A phenylalanine on a β-strand, flanked by acidic and aliphatic side chains, marked the binding site on this target, a T9SS C-terminal target domain-containing protein from Flavobacteriales. The binder was a nanobody, numbered here sequentially along its chain. All structures and binding effects came from computation rather than experiment.

Target: MFCRVDLSIYPNPVFEFLHVSVSNDVIGESYQIVNQLGQVVLTGKIDNKNLILDLANIEKGIYILEVQTVKKELFKIL

Starting nanobody: QVQLQESGGGLVQAGGSLRLSCAASGGTSSINLMGWFRQAPGKEREFVAASRWRGDSTYYADSVRGRFTISRDNAKNTVYLEMNSLKPEDTAVYYCAAITSPGGNITTPSRYDFWGQGTQVTVSS

The two are predicted to dock like this:
């Protein structure tokens, strides 16, 4: 009820740049992007409420963005 | 090694416009993405806008979307930031920065490999 973790991403599907919006309470935490095999293909720190992730080096396919291991967003890279 | 030099800063009244330039030299063929950041007094450096060096992709921070336009002239190795409808809150030192390999969070200052020295923009009310 009190501590709310919001995670939203756009666009989905995404070509190159993924916008990630998070709540203030995860600033300082880590994020990761995981492929269908469970392999981490990108990781980093959440240093503000809005991130713009450059996905140009990541192969096309289905991925999951994970924050605090409990907030997950499924997305597709074209 | 890539070197970046900003110009075009100055004093402008609220509602006014400025165009910043960032001239790149040295190793410019290695640049993948160019970005603009700004730092207001007492605040952390914040992302403003970015443009793919070769390609049409651009991205803007929400606070400047619709007011600022990033563009480039690859023949002159220069990226521009056209700033319109300026507000006192836009007052900051503006920095140009470059990424030489793709990937990562382009809003993170530490992601950028090369930085200019900054140009002051002051918007009076």
């Amino acid at each position: 009820m009190f501590c709310r973790v919001d995670l939203s991403i756009y666009p989905n599907p995404v070509f190159e740049f993924l916008h990630v919006s998070v709540s203030n309470d995860v600033i300082g935490e880590s994020y990761q992007i995981v492929n269908q095999l469970g392999q981490v293909v990108l990781t980093g720190k959440i240093d503000n409420k809005n991130l713009i992730l450059d996905l140009a080096n990541i192969e096309k396919g289905i991925y999951i963005l994970e924050v605090q291991t409990v907030k997950k967003e499924l997305f597709k890279i074209l | 090694q890539v070197q970046l030099q900003e110009s075009g800063g100055g004093l402008v009244q609220a509602g006014g416009s400025l165009r910043l330039s960032c001239a790149a030299s040295g190793g410019t063929s290695s640049i993948n993405l160019m970005g603009w950041f700004r730092q207001a007094p007492g605040k952390e450096r914040e992302f403003v806008a970015a443009s793919r060096w070769r390609g049409d992709s651009t991205y803007y921070a929400d606070s400047v979307r619709g007011r600022f336009t990033i563009s480039r002239d690859n023949a002159k190795n220069t990226v521009y930031l056209e700033m319109n409808s300026l507000k006192p809150e836009d007052t900051a030192v503006y920095y140009c920065a470059a990424i030489t390999s793709p990937g990562g969070n382009i809003t993170t200052p530490s992601r950028y490999d090369f930085w200019g020295q900054g140009t002051q923009v002051t918007v009076s009310s």

That phenylalanine, target F17, lay against binder L33 in CDR1, R52, S57 and Y59 in CDR2, and I106 in CDR3. The CDR3 backbone hydrogen-bonded along the target strand carrying I52 and D54.

## Variant 1: R52S+G104R+T107V

Binder R52 formed salt bridges with target E16 and D54 and rested on F17, G104 paired backbones with D54, and T107 touched I52. The combination was predicted to be beneficial and became the current lead. S52 hydrogen-bonded to E16, R104 kept the backbone pairing, and V107 stayed on I52. Valine plausibly suited that nonpolar neighbour, but no substitution was isolated.

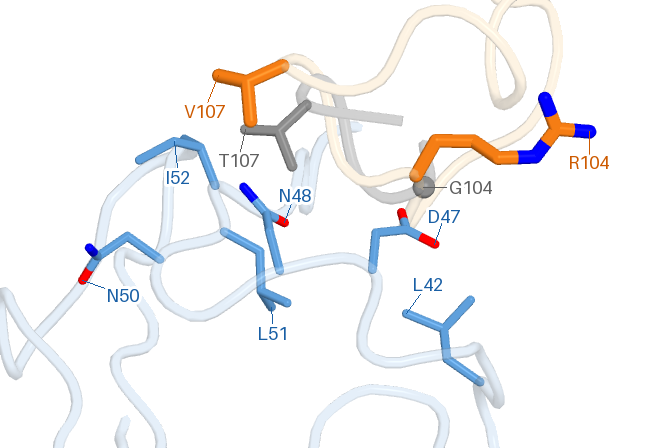
G104R and T107V near target L42, L51 and I52, with old side chains gray, new ones orange and target residues blue. Only one of the repeated predictions is pictured each time, with dashes for its possible hydrogen bonds; the discussion ignores those that don't recur across predictions.

## Variant 2: T108S

In CDR3, T108 touched and hydrogen-bonded to target D47. Serine was predicted to be neutral, and the lead stood. Both interactions survived, suggesting that the threonine methyl contributed little.

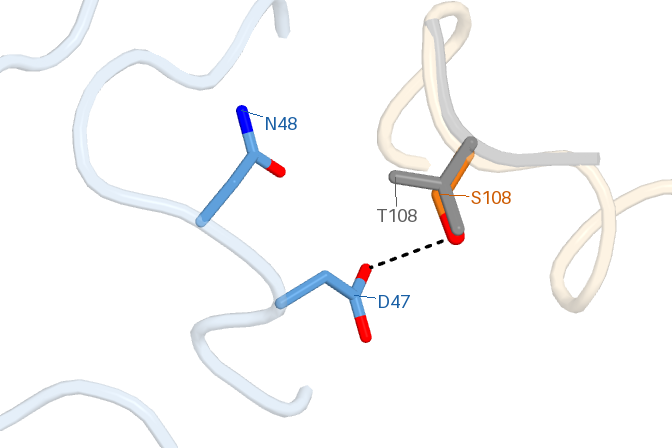
T108S beside target D47 and N48.

## Variant 3: R104Y

R104 held target D54 through its backbone. With tyrosine, predicted affinity was far lower. The nanobody could not be placed reliably, and the earlier contacts did not explain why.

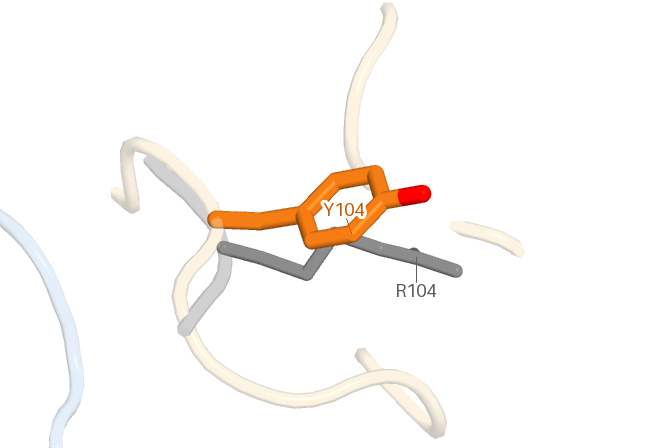
R104Y, with no target residue close enough to be drawn.

## Variant 4: V107Q

V107 leaned on target I52. Glutamine was predicted to be tolerated but offered no advantage. It also met I52, probably through its methylenes, so this contact did not seem to require a wholly nonpolar residue.

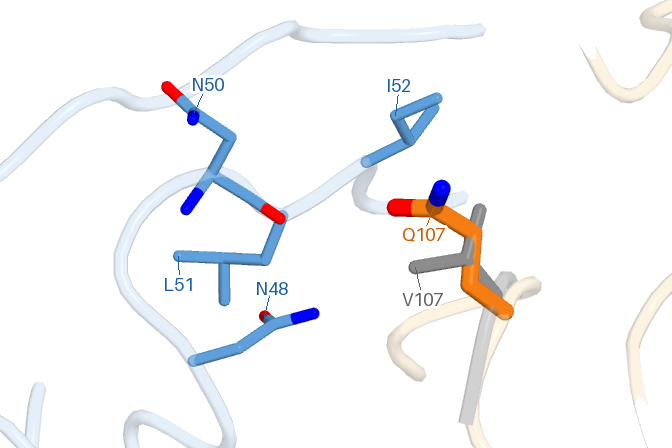
V107Q near target N50, L51 and I52.

## Variant 5: N105S

In CDR3, N105 touched target L51 and hydrogen-bonded to D47, N48 and the I52 backbone. The serine variant was a poorer predicted binder. Only the L51 contact remained, presumably because serine was too short to replace the amide's hydrogen bonds.

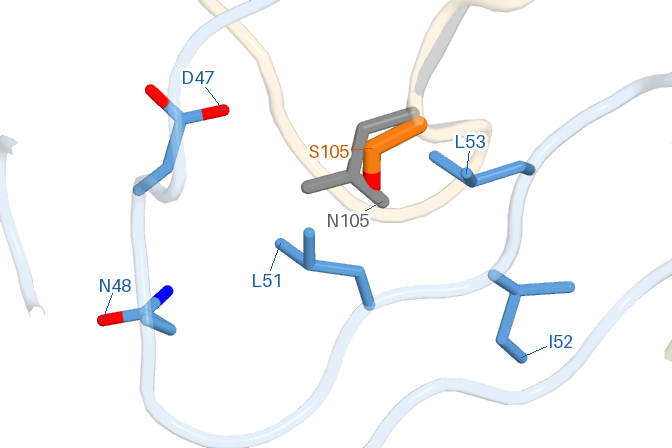
N105S among target D47, N48, L51 and I52.

## Variant 6: P102W+G103K+N105K

P102 grazed target L42, D54 and A56, while the G103 backbone bonded to Y31 and D54. N105 made the polar contacts just described. Together the substitutions were predicted to be severely damaging, and no dependable pose emerged. The added bulk may have disrupted CDR3, as may the loss of proline and glycine, both of which shape loops.

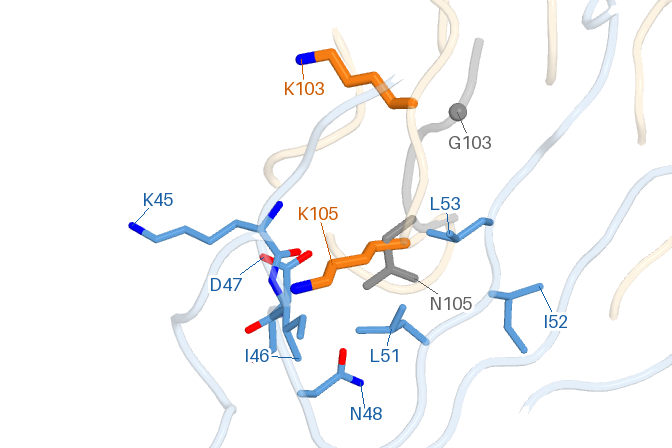
N105K and G103K, laid onto the earlier design's pose, near target D47, N48, L51 and I52.

## Variant 7: G103H+R104N+R111Q

G103 and R104 made backbone bonds to target D54, G103 also reached Y31, and R111 formed a salt bridge with D47. This variant ranked far worse, with its placement uncertain. Losing the glycine's flexibility or the arginines' charge could have been responsible.

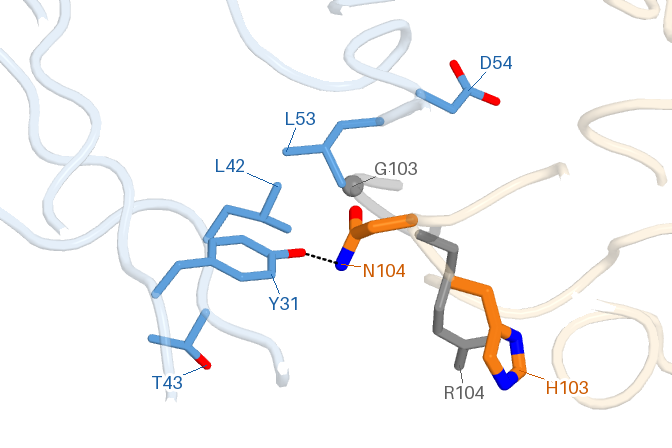
R104N and G103H near target Y31, L42 and D54.

## Variant 8: S57R

S57 lay against target E16 and F17 and hydrogen-bonded to E16. Arginine was predicted to be deleterious. It extended to F15 but lost the hydrogen bond without gaining a salt bridge, and binder N105 let go of target N48. A short hydroxyl apparently fitted E16 better than a long cation.

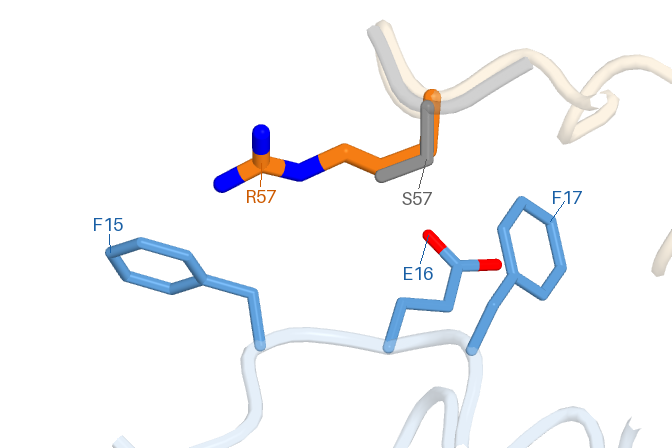
S57R beside target F15, E16 and F17.

## Variant 9: S52R+S57Q+R111Y

Both serines hydrogen-bonded to target E16, and R111 paired with D47. Predicted affinity was lower for the triple substitution. R52 recovered its salt bridges and F17 contact, but Q57 made no hydrogen bond to E16 and Y111 only brushed D47. Those losses may have outweighed the recovery.

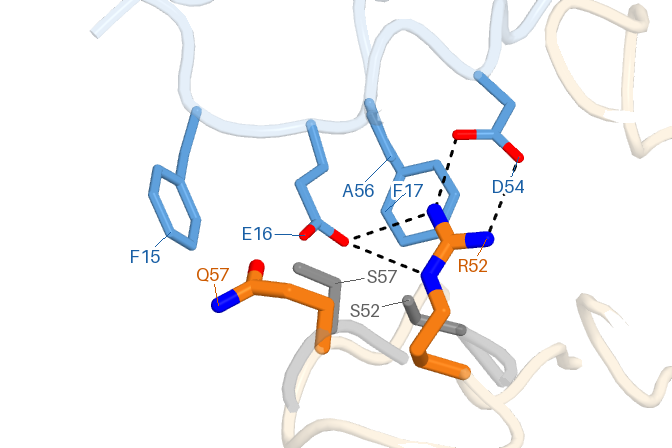
S57Q and S52R near target E16, F17 and D54.

## Variant 10: Y59T

Y59 covered target F17, H19 and I52. Threonine was predicted to be advantageous and gave the new lead. It kept F17 and I52 and added a hydrogen bond to H19, probably a good use of a compact side chain with both methyl and hydroxyl groups. Other contacts shifted too: binder N32 bonded to target D54, and P102 met A56 and N57.

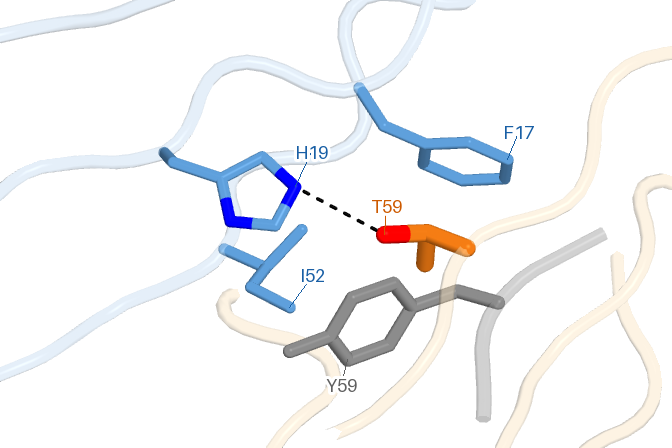
Y59T against target F17, H19 and I52.

## Variant 11: L33R+T58E+V107I

L33 rested on target F17, T58 skimmed the same ring, and V107 touched I52. The result was a much poorer predicted binder, with no trustworthy pose. Introducing charges around F17 seemed a likelier cause than the conservative V107I, though they were not separated.

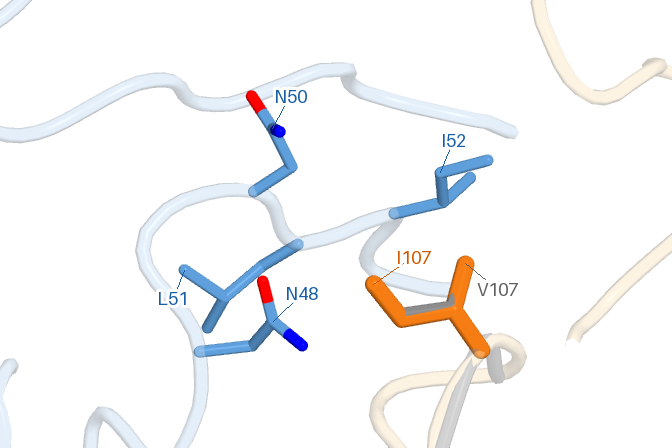
V107I near target N50, L51 and I52.

## Variant 12: S52R+R104Y+T108D

By now S52 was only in faint contact with target E16 and F17. R104 paired backbones with D54, and T108 hydrogen-bonded to D47. Predicted affinity was higher, and this variant took over as the current lead.

R52 again bridged E16 and D54 and lay on F17, while Y104 kept the backbone pairing and added contact with L42. Framework D62 bonded to target Y10, and V107 reached L51. These gains presumably offset having D108 near the like-charged D47. R104Y had fared very badly alone in an earlier lead, so its effect apparently depended on the accompanying residues.

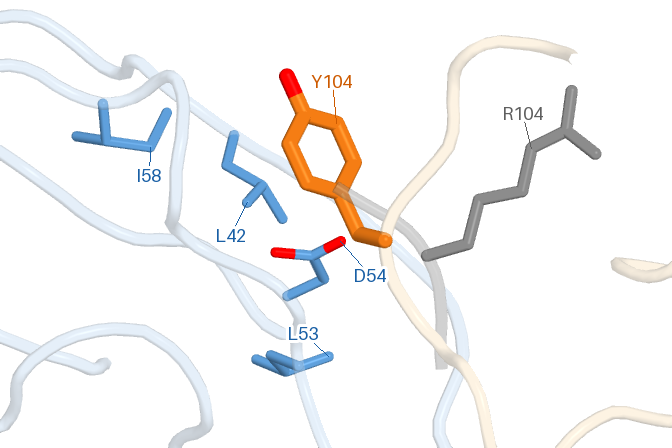
R104Y near target L42, D54 and I58.

## Variant 13: R52K+T59R+Y104N

R52 bridged target E16 and D54, T59 touched F17 and I52 and bonded to H19, and Y104 lay on L42. The set was predicted to be strongly deleterious. K52 kept the salt bridges and R59 the hydrogen bond, but N104 left L42. Framework F47 and D62 also lost target I52 and Y10, hinting that the nanobody sat less snugly.

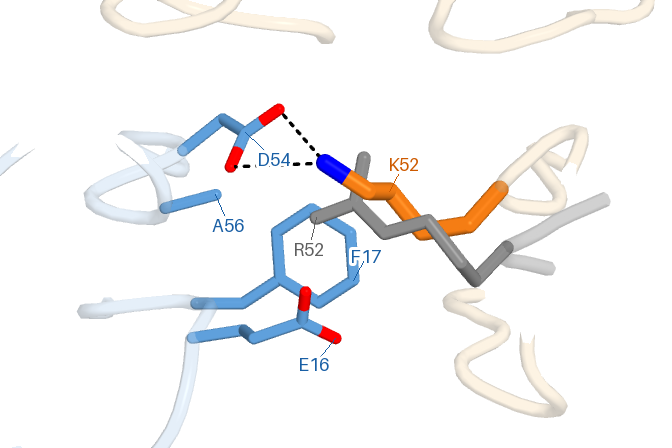
R52K near target E16, F17 and D54.

## Variant 14: S57T+T59I+Y104M

S57 and T59 hydrogen-bonded to target E16 and H19 respectively, and Y104 contacted L42. This variant ranked far worse. T57 kept its bond and M104 still reached L42, but isoleucine could not hydrogen-bond to H19. That loss may have mattered, along with binder D62 and V107 leaving target Y10 and L51.

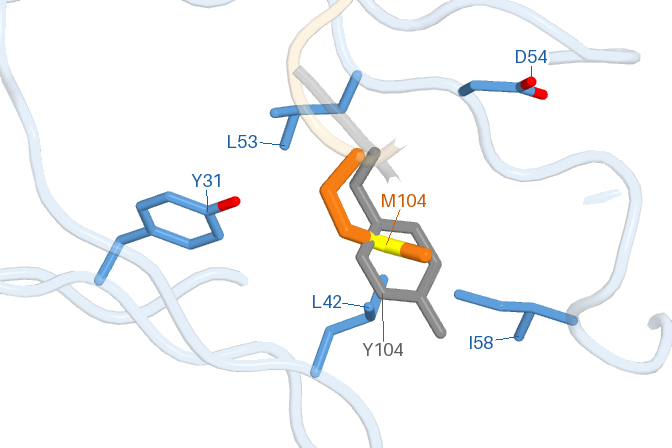
Y104M near target L42, D54 and I58.

## Variant 15: S57T

Here S57, which touched target F17 and bonded to E16, was replaced alone. The substitution was predicted to be neutral, leaving the lead unchanged. Threonine preserved the contacts, which pointed to T59I, Y104M or both as the problem in variant 14.

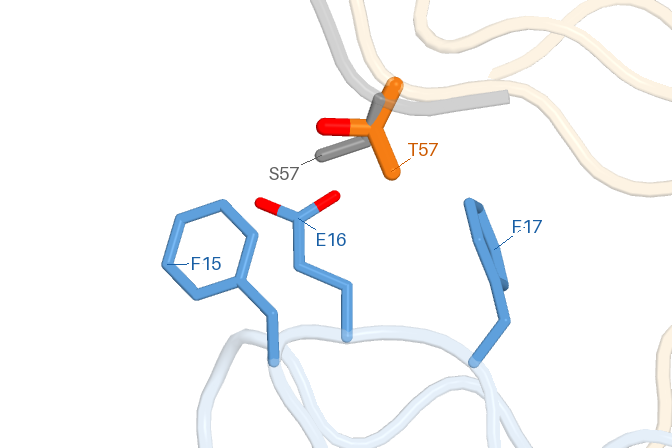
S57T beside target F15, E16 and F17.

## Variant 16: L33T+R52K+V107Y

L33 and R52 both lay on target F17, R52 bridged E16 and D54, and V107 touched L51 and I52. The substitutions were predicted to be damaging. Y107 spread onto N48 and N50, but T33 lost F17 and K52 lost the E16 salt bridge. Extra contact at the periphery apparently did not compensate.

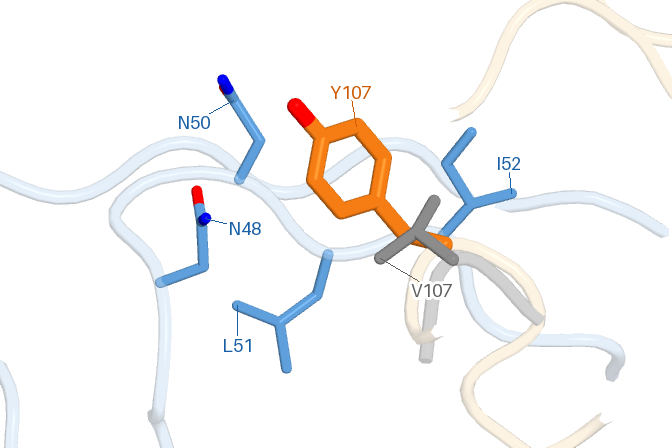
V107Y against target N48, N50, L51 and I52.

## Variant 17: L33I+S57K+I106N

All three original residues touched target F17. S57 also bonded to E16, and I106 met I52 through both side chain and backbone. Predicted affinity was far lower, and no reliable complex was obtained. A polar residue at 106 and the loss of the hydroxyl at 57 were both plausible causes.

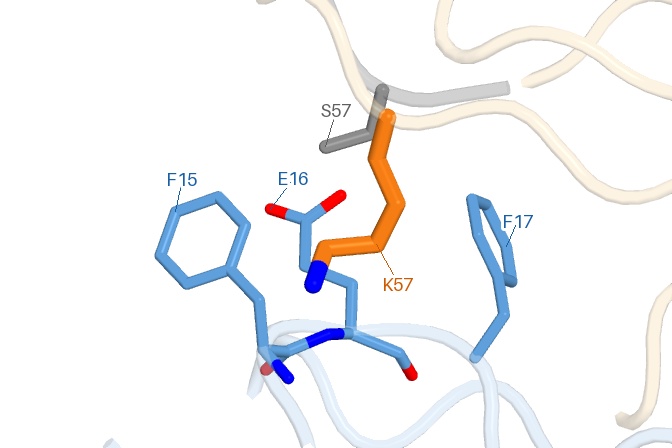
S57K, laid onto the earlier design's pose, near target F15, E16 and F17.

## What this target wants

The best design was variant 12, which differed from the start by Y59T+G104Y+T107V+T108D, with R52 restored. It was a far better predicted binder than the start, and its interface was modelled with confidence.

Final nanobody: QVQLQESGGGLVQAGGSLRLSCAASGGTSSINLMGWFRQAPGKEREFVAASRWRGDSTTYADSVRGRFTISRDNAKNTVYLEMNSLKPEDTAVYYCAAITSPGYNIVDPSRYDFWGQGTQVTVSS

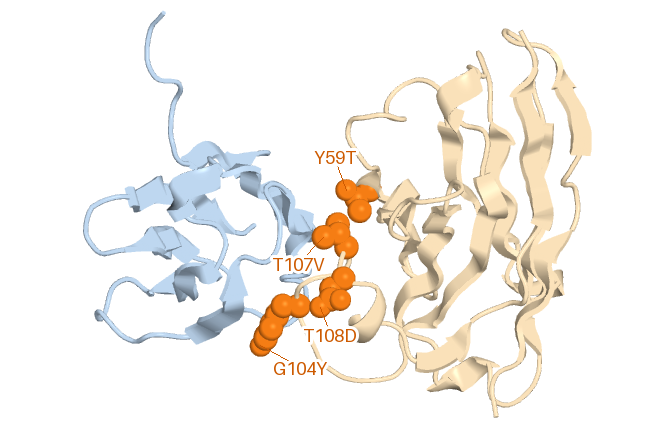
The final complex, with the target pale blue, the binder pale orange and side chains that differ from the start as orange spheres.

The predictions favored nonpolar cover for target F17 and I52, supplied by binder L33, I106 and F47, and a CDR3 whose backbone paired with target D54 and I52 at positions 104 and 106. They also favored small hydroxyl residues in CDR2: serine or threonine at 57 for target E16, and threonine at 59 for H19. Framework D62 and R65 added hydrogen bonds to target Y10, with R65 also reaching H19.

Binder R52, bridging the target's acids, and Y104, lying on L42, were favored only in combination with other substitutions. Asparagine was preferred to serine at 105. Positions 107 and 108 were more permissive, and D108 was never shown to help by itself.

The predictions argued against long side chains at 57. Variants that replaced L33, G103 or I106, or put lysine at 52, also ranked worse, although each of those changes came with others.